The starting design was an antibody Fv against a polymerase nucleotidyl transferase domain-containing protein from Chloroflexota. All structures and binding outcomes here were computed, not measured.

Target: MPKRIPANIRKLMKELKEGLARIYGDKLKAVYLYGSYARGDYREGSDVDVMVLLKNYRDYWREYHRSSDYISDISLKYDVTVSYILIKEIQWKEEDKPVVRNIRREGLPA

Starting design: VH: QVQLVQSGAEVKKPGASVKVSCKAFGYNFTSSYTHWVRQAPGQGLEWVGWIHGNSGIVNYAQKFQGRVTMTRDTSISTAYMELSRLRSDDTAVYYCARLKLTPRDKDIWGQGTMVTVSS VL: DIQMTQSPSSVSASVGDRVTIACRASESYSDSANWYQQRPGKAPQLLIYATSNLESGVPSRFSGSGSGTDFTLTINSLQPEDFATYYCQQGNMLNYTFGGGTKLEIK

The two are predicted to dock like this:
């Protein structure tokens, strides 16, 4: 994670990846920081935007719920709002949608 | 009180554009996704896309790709949907919504904006 | 795009009846579906999320079930306020689709 990213956000992203790895195990393929922190135009109160890349899953609701309490806890610990989305590997590789293109362009691996 | 308040009804000619606004109250707009869903008279619900408040990142249904543009102004917690090259079959009520993502979230829907496209 | 087919497209029923509405996705964004109720002139309201969970304030006469591509909404002992249009819905942040709707009318 580049040094231009604030130290507390770099620490958050490292801890977040480790915690998500405990929750998802081998399903977890990557964690990306994107949005204003990745671009460098963040302000006080900006959300920490995270994309969680999973190998696969059958139920988006179930997988989102598996981590939602953890995300809430880590958000409170670092006094930030973490906003996240889950993307399957196949979607990441094959979808040509603005959200995917944007994360490919500006996203930083945790 | 949590709510979404939309701009008023619009009457447009074919080929024009329309821009509908959706102002959020009582929740964190920047951490949320604002969805747009339309409903032609007597028809079902059709998802148009979403915009993320903080990042401004958008995602559109394939049918609308190239004709829809979603933007937002975080200083006034407002999302916008602009639809160009209007046709008569774009006549619909356009809703904005924050759709539930976790068990703790609630769905919040705007009151809808009627857009009529007629010559 | 995934298509969601609801059946029946309309149903006529009396207060106190049991009604079952089916929803089938052409393929699945997810193994779960949501259900919405829409009263005339009103925005849709979430009724059931993740196949079988009642949204806060929804009466227990509503229930949902299913998995994969096949989902069911059941309304036990219909009340006058239940006469509305019902939509199933799936989404996974990249794609969202609603069913065509089922209009529930008073007999």
């Amino acid at each position: 994670m580049p040094k231009r990213i604030p130290a507390n956000i770099r620490k958050l992203m490292k801890e977040l990846k480790e915690g998500l790895a405990r929750i998802y195990g081998d399903k977890l393929k990557a964690v990306y920081l994107y949005g204003s922190y990745a671009r460098g135009d963040y302000r006080e109160g900006s959300d920490v935007d995270v994309m969680v890349l999973l190998k696969n899953y059958r139920d988006y609701w179930r997988e989102y719920h598996r981590s939602s309490d953890y995300i809430s806890d880590i958000s409170l610990k670092y006094d930030v709002t973490v906003s996240y989305i889950l993307i399957k590997e196949i979607q990441w590789k094959e979808e040509d949608k603005p959200v995917v293109r944007n994360i490919r362009r500006e996203g930083l691996p945790a | 009180q949590v709510q979404l308040v939309q701009s008023g009804a619009e009457v447009k000619k074919p080929g024009a554009s329309v821009k509908v606004s959706c102002k959020a109250f009582g929740y964190n707009f920047t951490s949320s996704y604002t969805h747009w869903v339309r409903q032609a008279p007597g028809q079902g619900l059709e998802w148009v896309g979403w915009i993320h408040g903080n990042s401004g990142i958008v995602n559109y249904a394939q049918k609308f790709q190239g004709r829809v543009t979603m933007t937002r102004d975080t200083s006034i917690s407002t999302a916008y949907m602009e639809l160009s090259r209007l046709r008569s079959d774009d006549t619909a009520v356009y809703y904005c919504a924050r759709l539930k993502l976790t068990p703790r979230d609630k769905d919040i829907w705007g009151q809808g904006t009627m857009v009529t496209v007629s010559s | 795009d995934i298509q969601m087919t609801q059946s029946p497209s309309s149903v006529s029923a009396s207060v106190g009846d049991r009604v079952t509405i089916a929803c089938r996705a052409s393929e699945s964004y997810s193994d779960s579906a949501n259900w919405y109720q829409q009263r005339p002139g009103k925005a849709p309201q979430l009724l059931i999320y993740a196949t079988s969970n009642l949204e806060s304030g929804v009466p227990s006469r509503f229930s949902g079930s299913g998995s994969g591509t096949d989902f069911t909404l059941t309304i036990n002992s219909l009340q006058p306020e239940d006469f509305a249009t019902y939509y199933c819905q799936q989404g996974n942040m990249l794609n969202y689709t609603f069913g065509g709707g089922t209009k529930l009318e008073i007999k």

H: and L: mark the binder's heavy and light chains, each numbered sequentially; unprefixed residues are the target's. CDR-H2 spanned polar D47, D49 and S83 and hydrophobic Y34 and V99. CDR-H3 lay along the helix bearing W61, Y64 and H65. CDR-L1 met R58 and D59, while CDR-L3 reached Y60, I85, Q91 and K97. This was the first working design, and each variant modified the best one so far.

## Variant 1: H:Y33L + L:S32Y

H:Y33 rested on I85, and L:S32 hydrogen-bonded to D59. Replacing both gave a predicted loss. The leucine made no steady contact, and the new tyrosine traded the D59 bond for contact with W61. Either substitution could have been responsible.

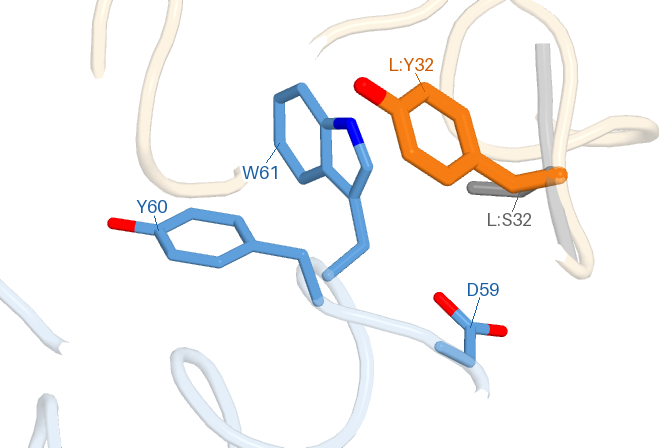
L:S32Y near D59, Y60 and W61, with the old side chain gray, the new one orange and target residues blue. Dashes in these pictures mark polar contacts in a single prediction; the text follows the consensus of the predictions, so the two can differ.

## Variant 2: L:N92W

L:N92 lay against Y60. Tryptophan made a far poorer predicted binder. The complex could not be modelled confidently, perhaps because the indole was too bulky here.

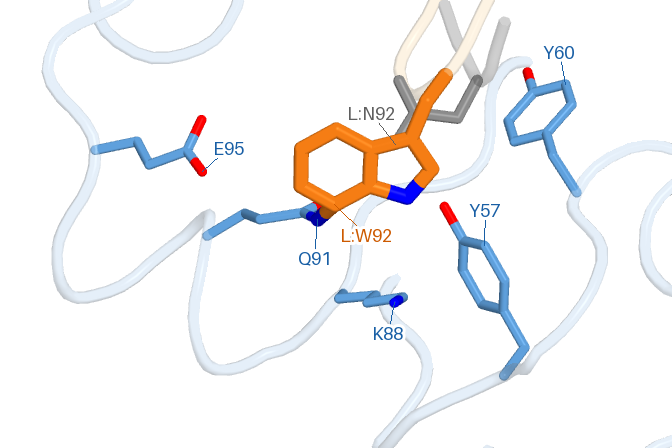
L:N92W with Y57, Y60, K88, Q91 and E95.

## Variant 3: H:Y33F + H:S55L

H:Y33 contacted I85, while H:S55 only grazed D49. The pair brought a large predicted loss. No reliable binding arrangement emerged, leaving the cause unresolved.

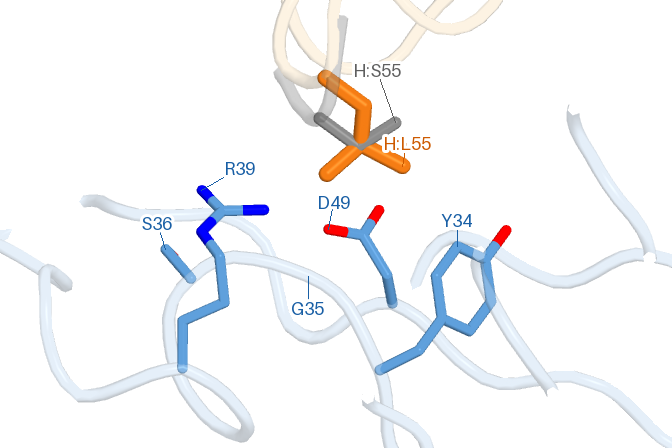
H:S55L with Y34, G35, S36, R39 and D49.

## Variant 4: H:V58I + H:R104S

H:V58 touched P98 and paired backbones with V99; H:R104 formed a salt bridge with D69. Predicted binding was essentially unchanged, and neither substitution was kept. Isoleucine preserved both valine contacts, while serine gave up the salt bridge, which therefore seemed dispensable.

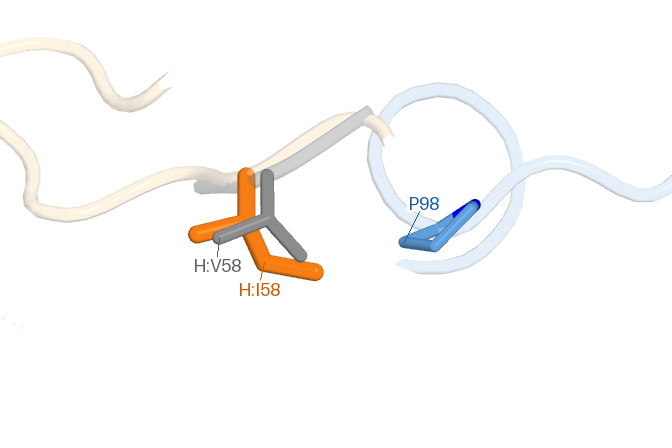
H:V58I beside P98.

## Variant 5: L:S32H

L:S32 hydrogen-bonded to D59. Histidine left predicted binding about level and was not adopted. Its ring lay against D59 and W61, possibly offsetting the hydrogen bonds that CDR-L1 lost.

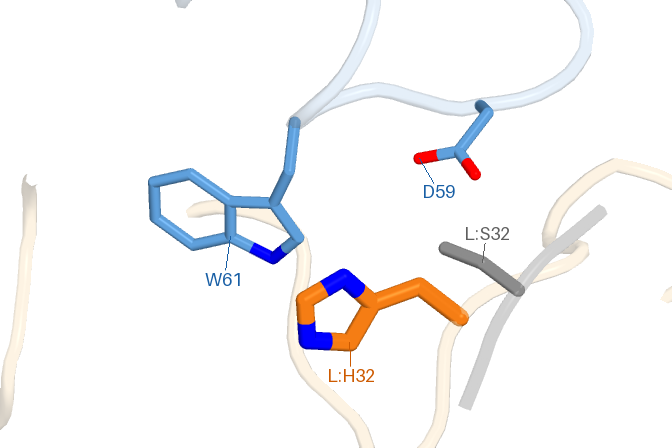
L:S32H beside D59 and W61.

## Variant 6: H:N54R

H:N54 sat against D47 and hydrogen-bonded to D49. Arginine produced a predicted loss. It reached G45 and S46 and formed a salt bridge with D47, but dropped the D49 bond. Complementary charge apparently did not make up for a poorer fit.

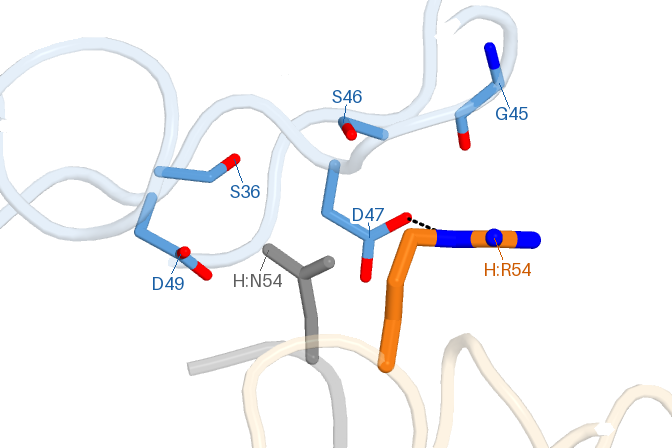
H:N54R with S36, G45, S46, D47 and D49.

## Variant 7: H:K100F

In CDR-H3, H:K100 leaned on W61. The phenylalanine variant was a poorer predicted binder. The ring found no lasting partner, and the loop lost contacts with H65 and D69, suggesting that flexible lysine suited this position better.

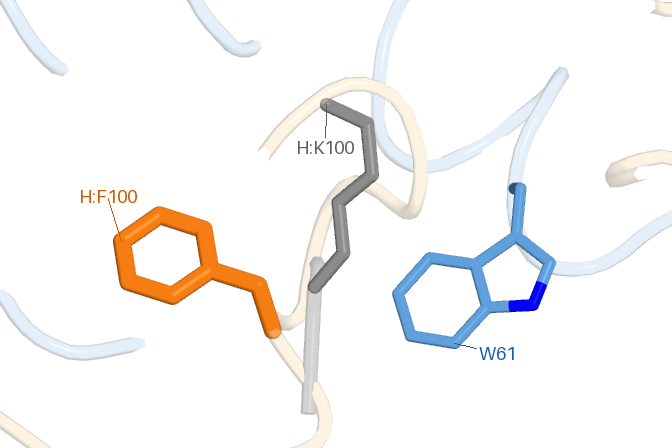
H:K100F near W61.

## Variant 8: H:N54H + L:S30H

H:N54 hydrogen-bonded to D49, and L:S30 to D59 and the Y60 backbone. A predicted loss followed. H:H54 bonded to S36 instead, and L:H30 merely rested against D59 and Y60. The rings may have fitted less well than the small polar groups.

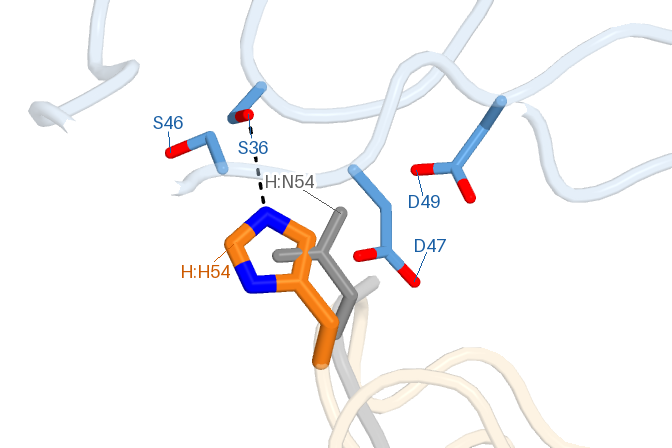
H:N54H with S36, S46, D47 and D49.

## Variant 9: H:P103S + L:Y29I

H:P103 contacted H65, and L:Y29 brushed K88. The predicted loss was large. Serine held no steady contact, isoleucine only skimmed D59, and H:H52 lost its S83 bond. Either substitution may have altered a loop's shape.

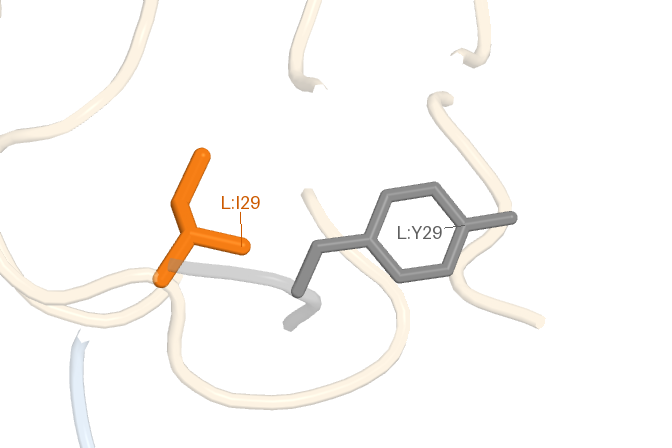
L:Y29I, with the old binder overlaid on the new pose and no target residue close enough to draw.

## Variant 10: H:H52N + L:S30I

H:H52 hydrogen-bonded to S83, and L:S30 to D59 and Y60. This variant was a much poorer predicted binder. Both new residues made only glancing contact, so losing polar anchors on both chains at once was a plausible cause.

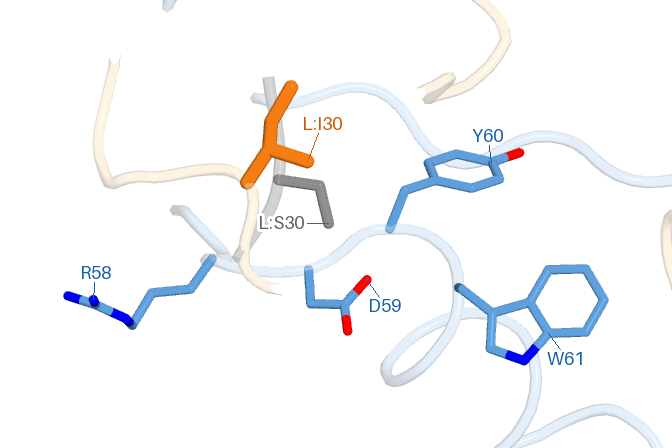
L:S30I with R58, D59, Y60 and W61.

## Variant 11: H:N54L

The H:N54 amide bonded to D49 beside D47. Leucine gave a predicted loss. It lay against S46 and D47, with the D49 bond gone, as was the bond from H:H52 to S83. A bulkier, nonpolar group probably suited this acidic patch poorly.

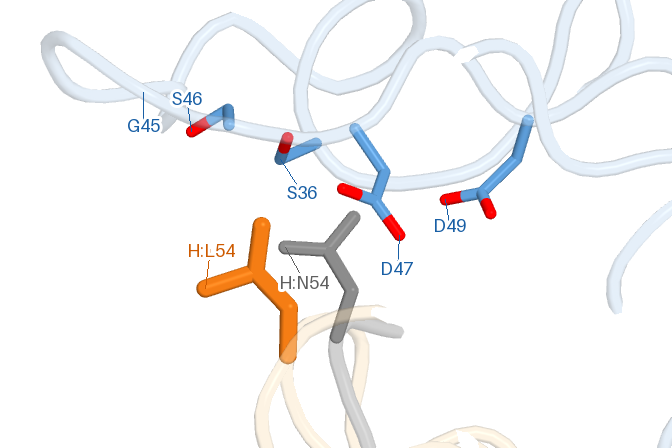
H:N54L with S36, G45, S46, D47 and D49.

## Variant 12: L:M93V

L:M93 nestled against Y60 and I85. Shortening it to valine caused a large predicted loss. Both contacts survived, so they did not explain the result. L:S30 lost its bonds to D59 and Y60, hinting at a shift in how the light chain sat.

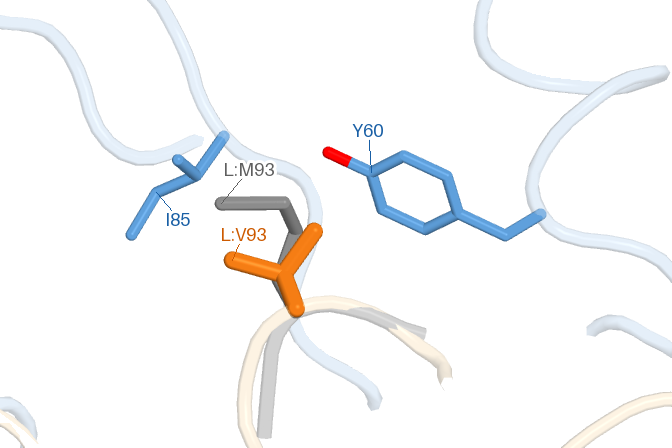
L:M93V beside Y60 and I85.

## Variant 13: H:W50Y

H:W50 covered V99. With tyrosine, the design became a far poorer predicted binder. The smaller ring scarcely reached V99, suggesting that this hydrophobic contact needed the indole's breadth.

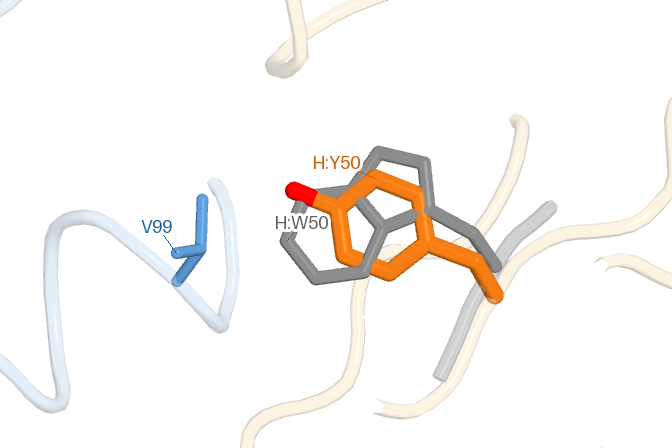
H:W50Y near V99.

## Variant 14: L:D31E + L:N92D

L:D31 held R58 through a salt bridge and a backbone hydrogen bond, and also touched D59; L:N92 lay against Y60. The pair delivered a large predicted gain and entered the working design. L:E31 kept the R58 interactions without pressing on D59, possibly easing repulsion between the acids. L:D92 retained Y60 and added a hydrogen bond to Q91. Neither substitution was tested alone.

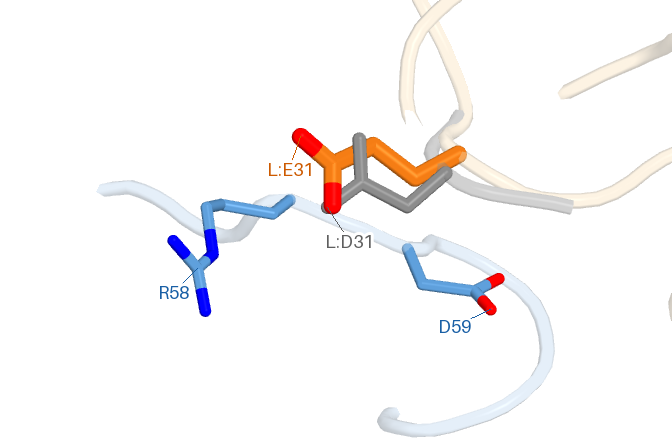
L:D31E beside R58 and D59.

## Variant 15: H:H52K

H:H52 hydrogen-bonded to S83. Lysine made a better predicted binder and was carried forward. It kept that bond and added salt bridges to D47 and D49, although H:N54 lost its own D49 bond. A flexible, positively charged side chain seemed well placed here to serve both carboxylates.

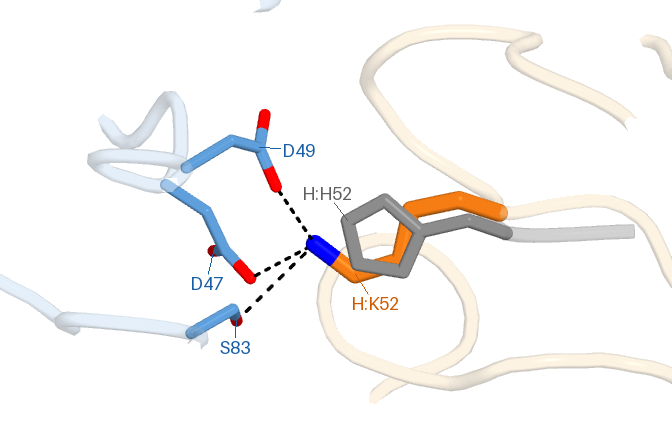
H:H52K with D47, D49 and S83.

## Variant 16: H:N54S + H:I57V

H:N54 now rested on D47 alone, while H:I57 contacted Y34, V99 and N102. The result was a predicted gain, and both substitutions joined the working design. Serine made only light contact, and valine kept Y34 and V99. Nearby, H:S55 met G35 and H:N59 bonded to the V99 backbone, while some K97 and P98 contacts disappeared. Together, the smaller side chains may have let CDR-H2 settle more favorably.

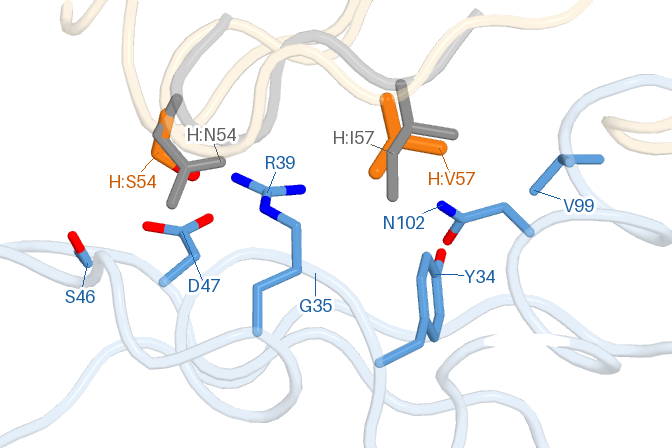
H:N54S + H:I57V with Y34, G35, S46, D47, V99 and N102.

## Variant 17: H:S31N + L:M93F

H:S31 hydrogen-bonded to D47, and L:M93 contacted Y60 and I85. The pair was set aside after a large predicted loss. Asparagine touched D47 without the bond. Phenylalanine added W61, but light-chain bonds to K88 and E95 vanished. The missing D47 bond or crowding by the ring could have contributed.

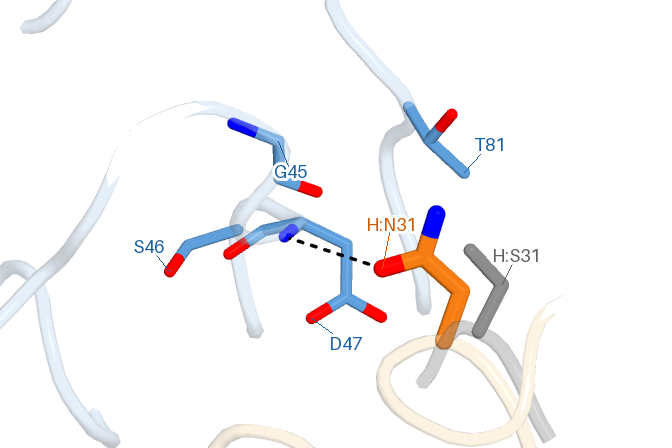
H:S31N with G45, S46, D47 and T81.

## Variant 18: H:V57W + L:L94I

H:V57 lay on Y34 and V99; the L:L94 side chain met I87, Q91 and V100. This was a much poorer predicted binder and was not kept. Tryptophan touched more residues, but CDR-H2 lost backbone hydrogen bonds to R39 and V99. Isoleucine exchanged Q91 and V100 for E95. Added bulk or altered branching may have displaced the loops.

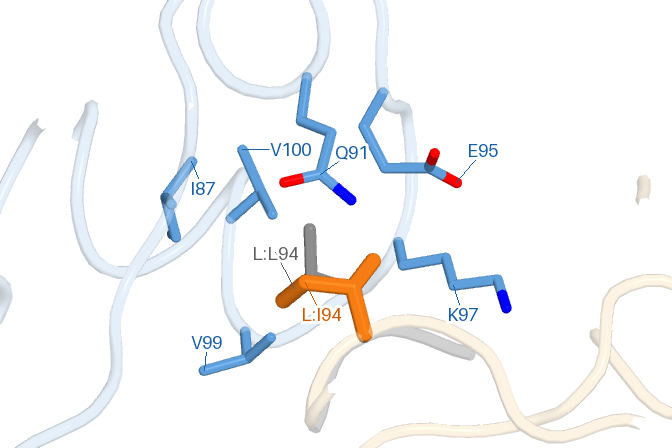
L:L94I with I87, Q91, E95, K97, V99 and V100.

## The final design and what the predictions favored

Variant 16 was best overall, a far better predicted binder than the start. It carried H:H52K + H:N54S + H:I57V + L:D31E + L:N92D.

Final design: VH: QVQLVQSGAEVKKPGASVKVSCKAFGYNFTSSYTHWVRQAPGQGLEWVGWIKGSSGVVNYAQKFQGRVTMTRDTSISTAYMELSRLRSDDTAVYYCARLKLTPRDKDIWGQGTMVTVSS VL: DIQMTQSPSSVSASVGDRVTIACRASESYSESANWYQQRPGKAPQLLIYATSNLESGVPSRFSGSGSGTDFTLTINSLQPEDFATYYCQQGDMLNYTFGGGTKLEIK

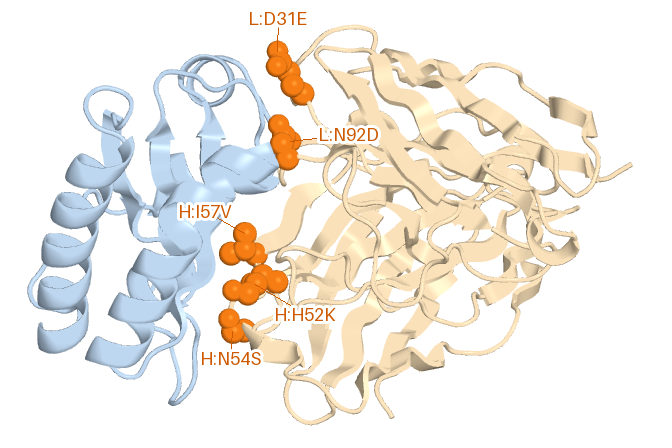
The final complex, with the target pale blue, the binder pale orange and substituted side chains as orange spheres.

At D47 and D49, the predictions favored a positive charge at H:K52 among small polar neighbors, H:S31, H:S54 and H:S55. Around V99 they favored broad, aromatic H:W50, compact H:V57 and backbone pairing through H:V58.

On the light chain, they favored acidic L:E31 at R58, small polar L:D92 at Y60 and Q91, flexible hydrophobic L:M93 against Y60 and I85, and L:L94 against I87 and V100.

They argued against enlarging H:54, shrinking H:W50 or L:M93, and placing aromatic bulk at H:100 or L:92. Large rings at H:57 and L:93 were also suspect, though tested only in pairs. Extra contacts alone did not ensure a predicted gain.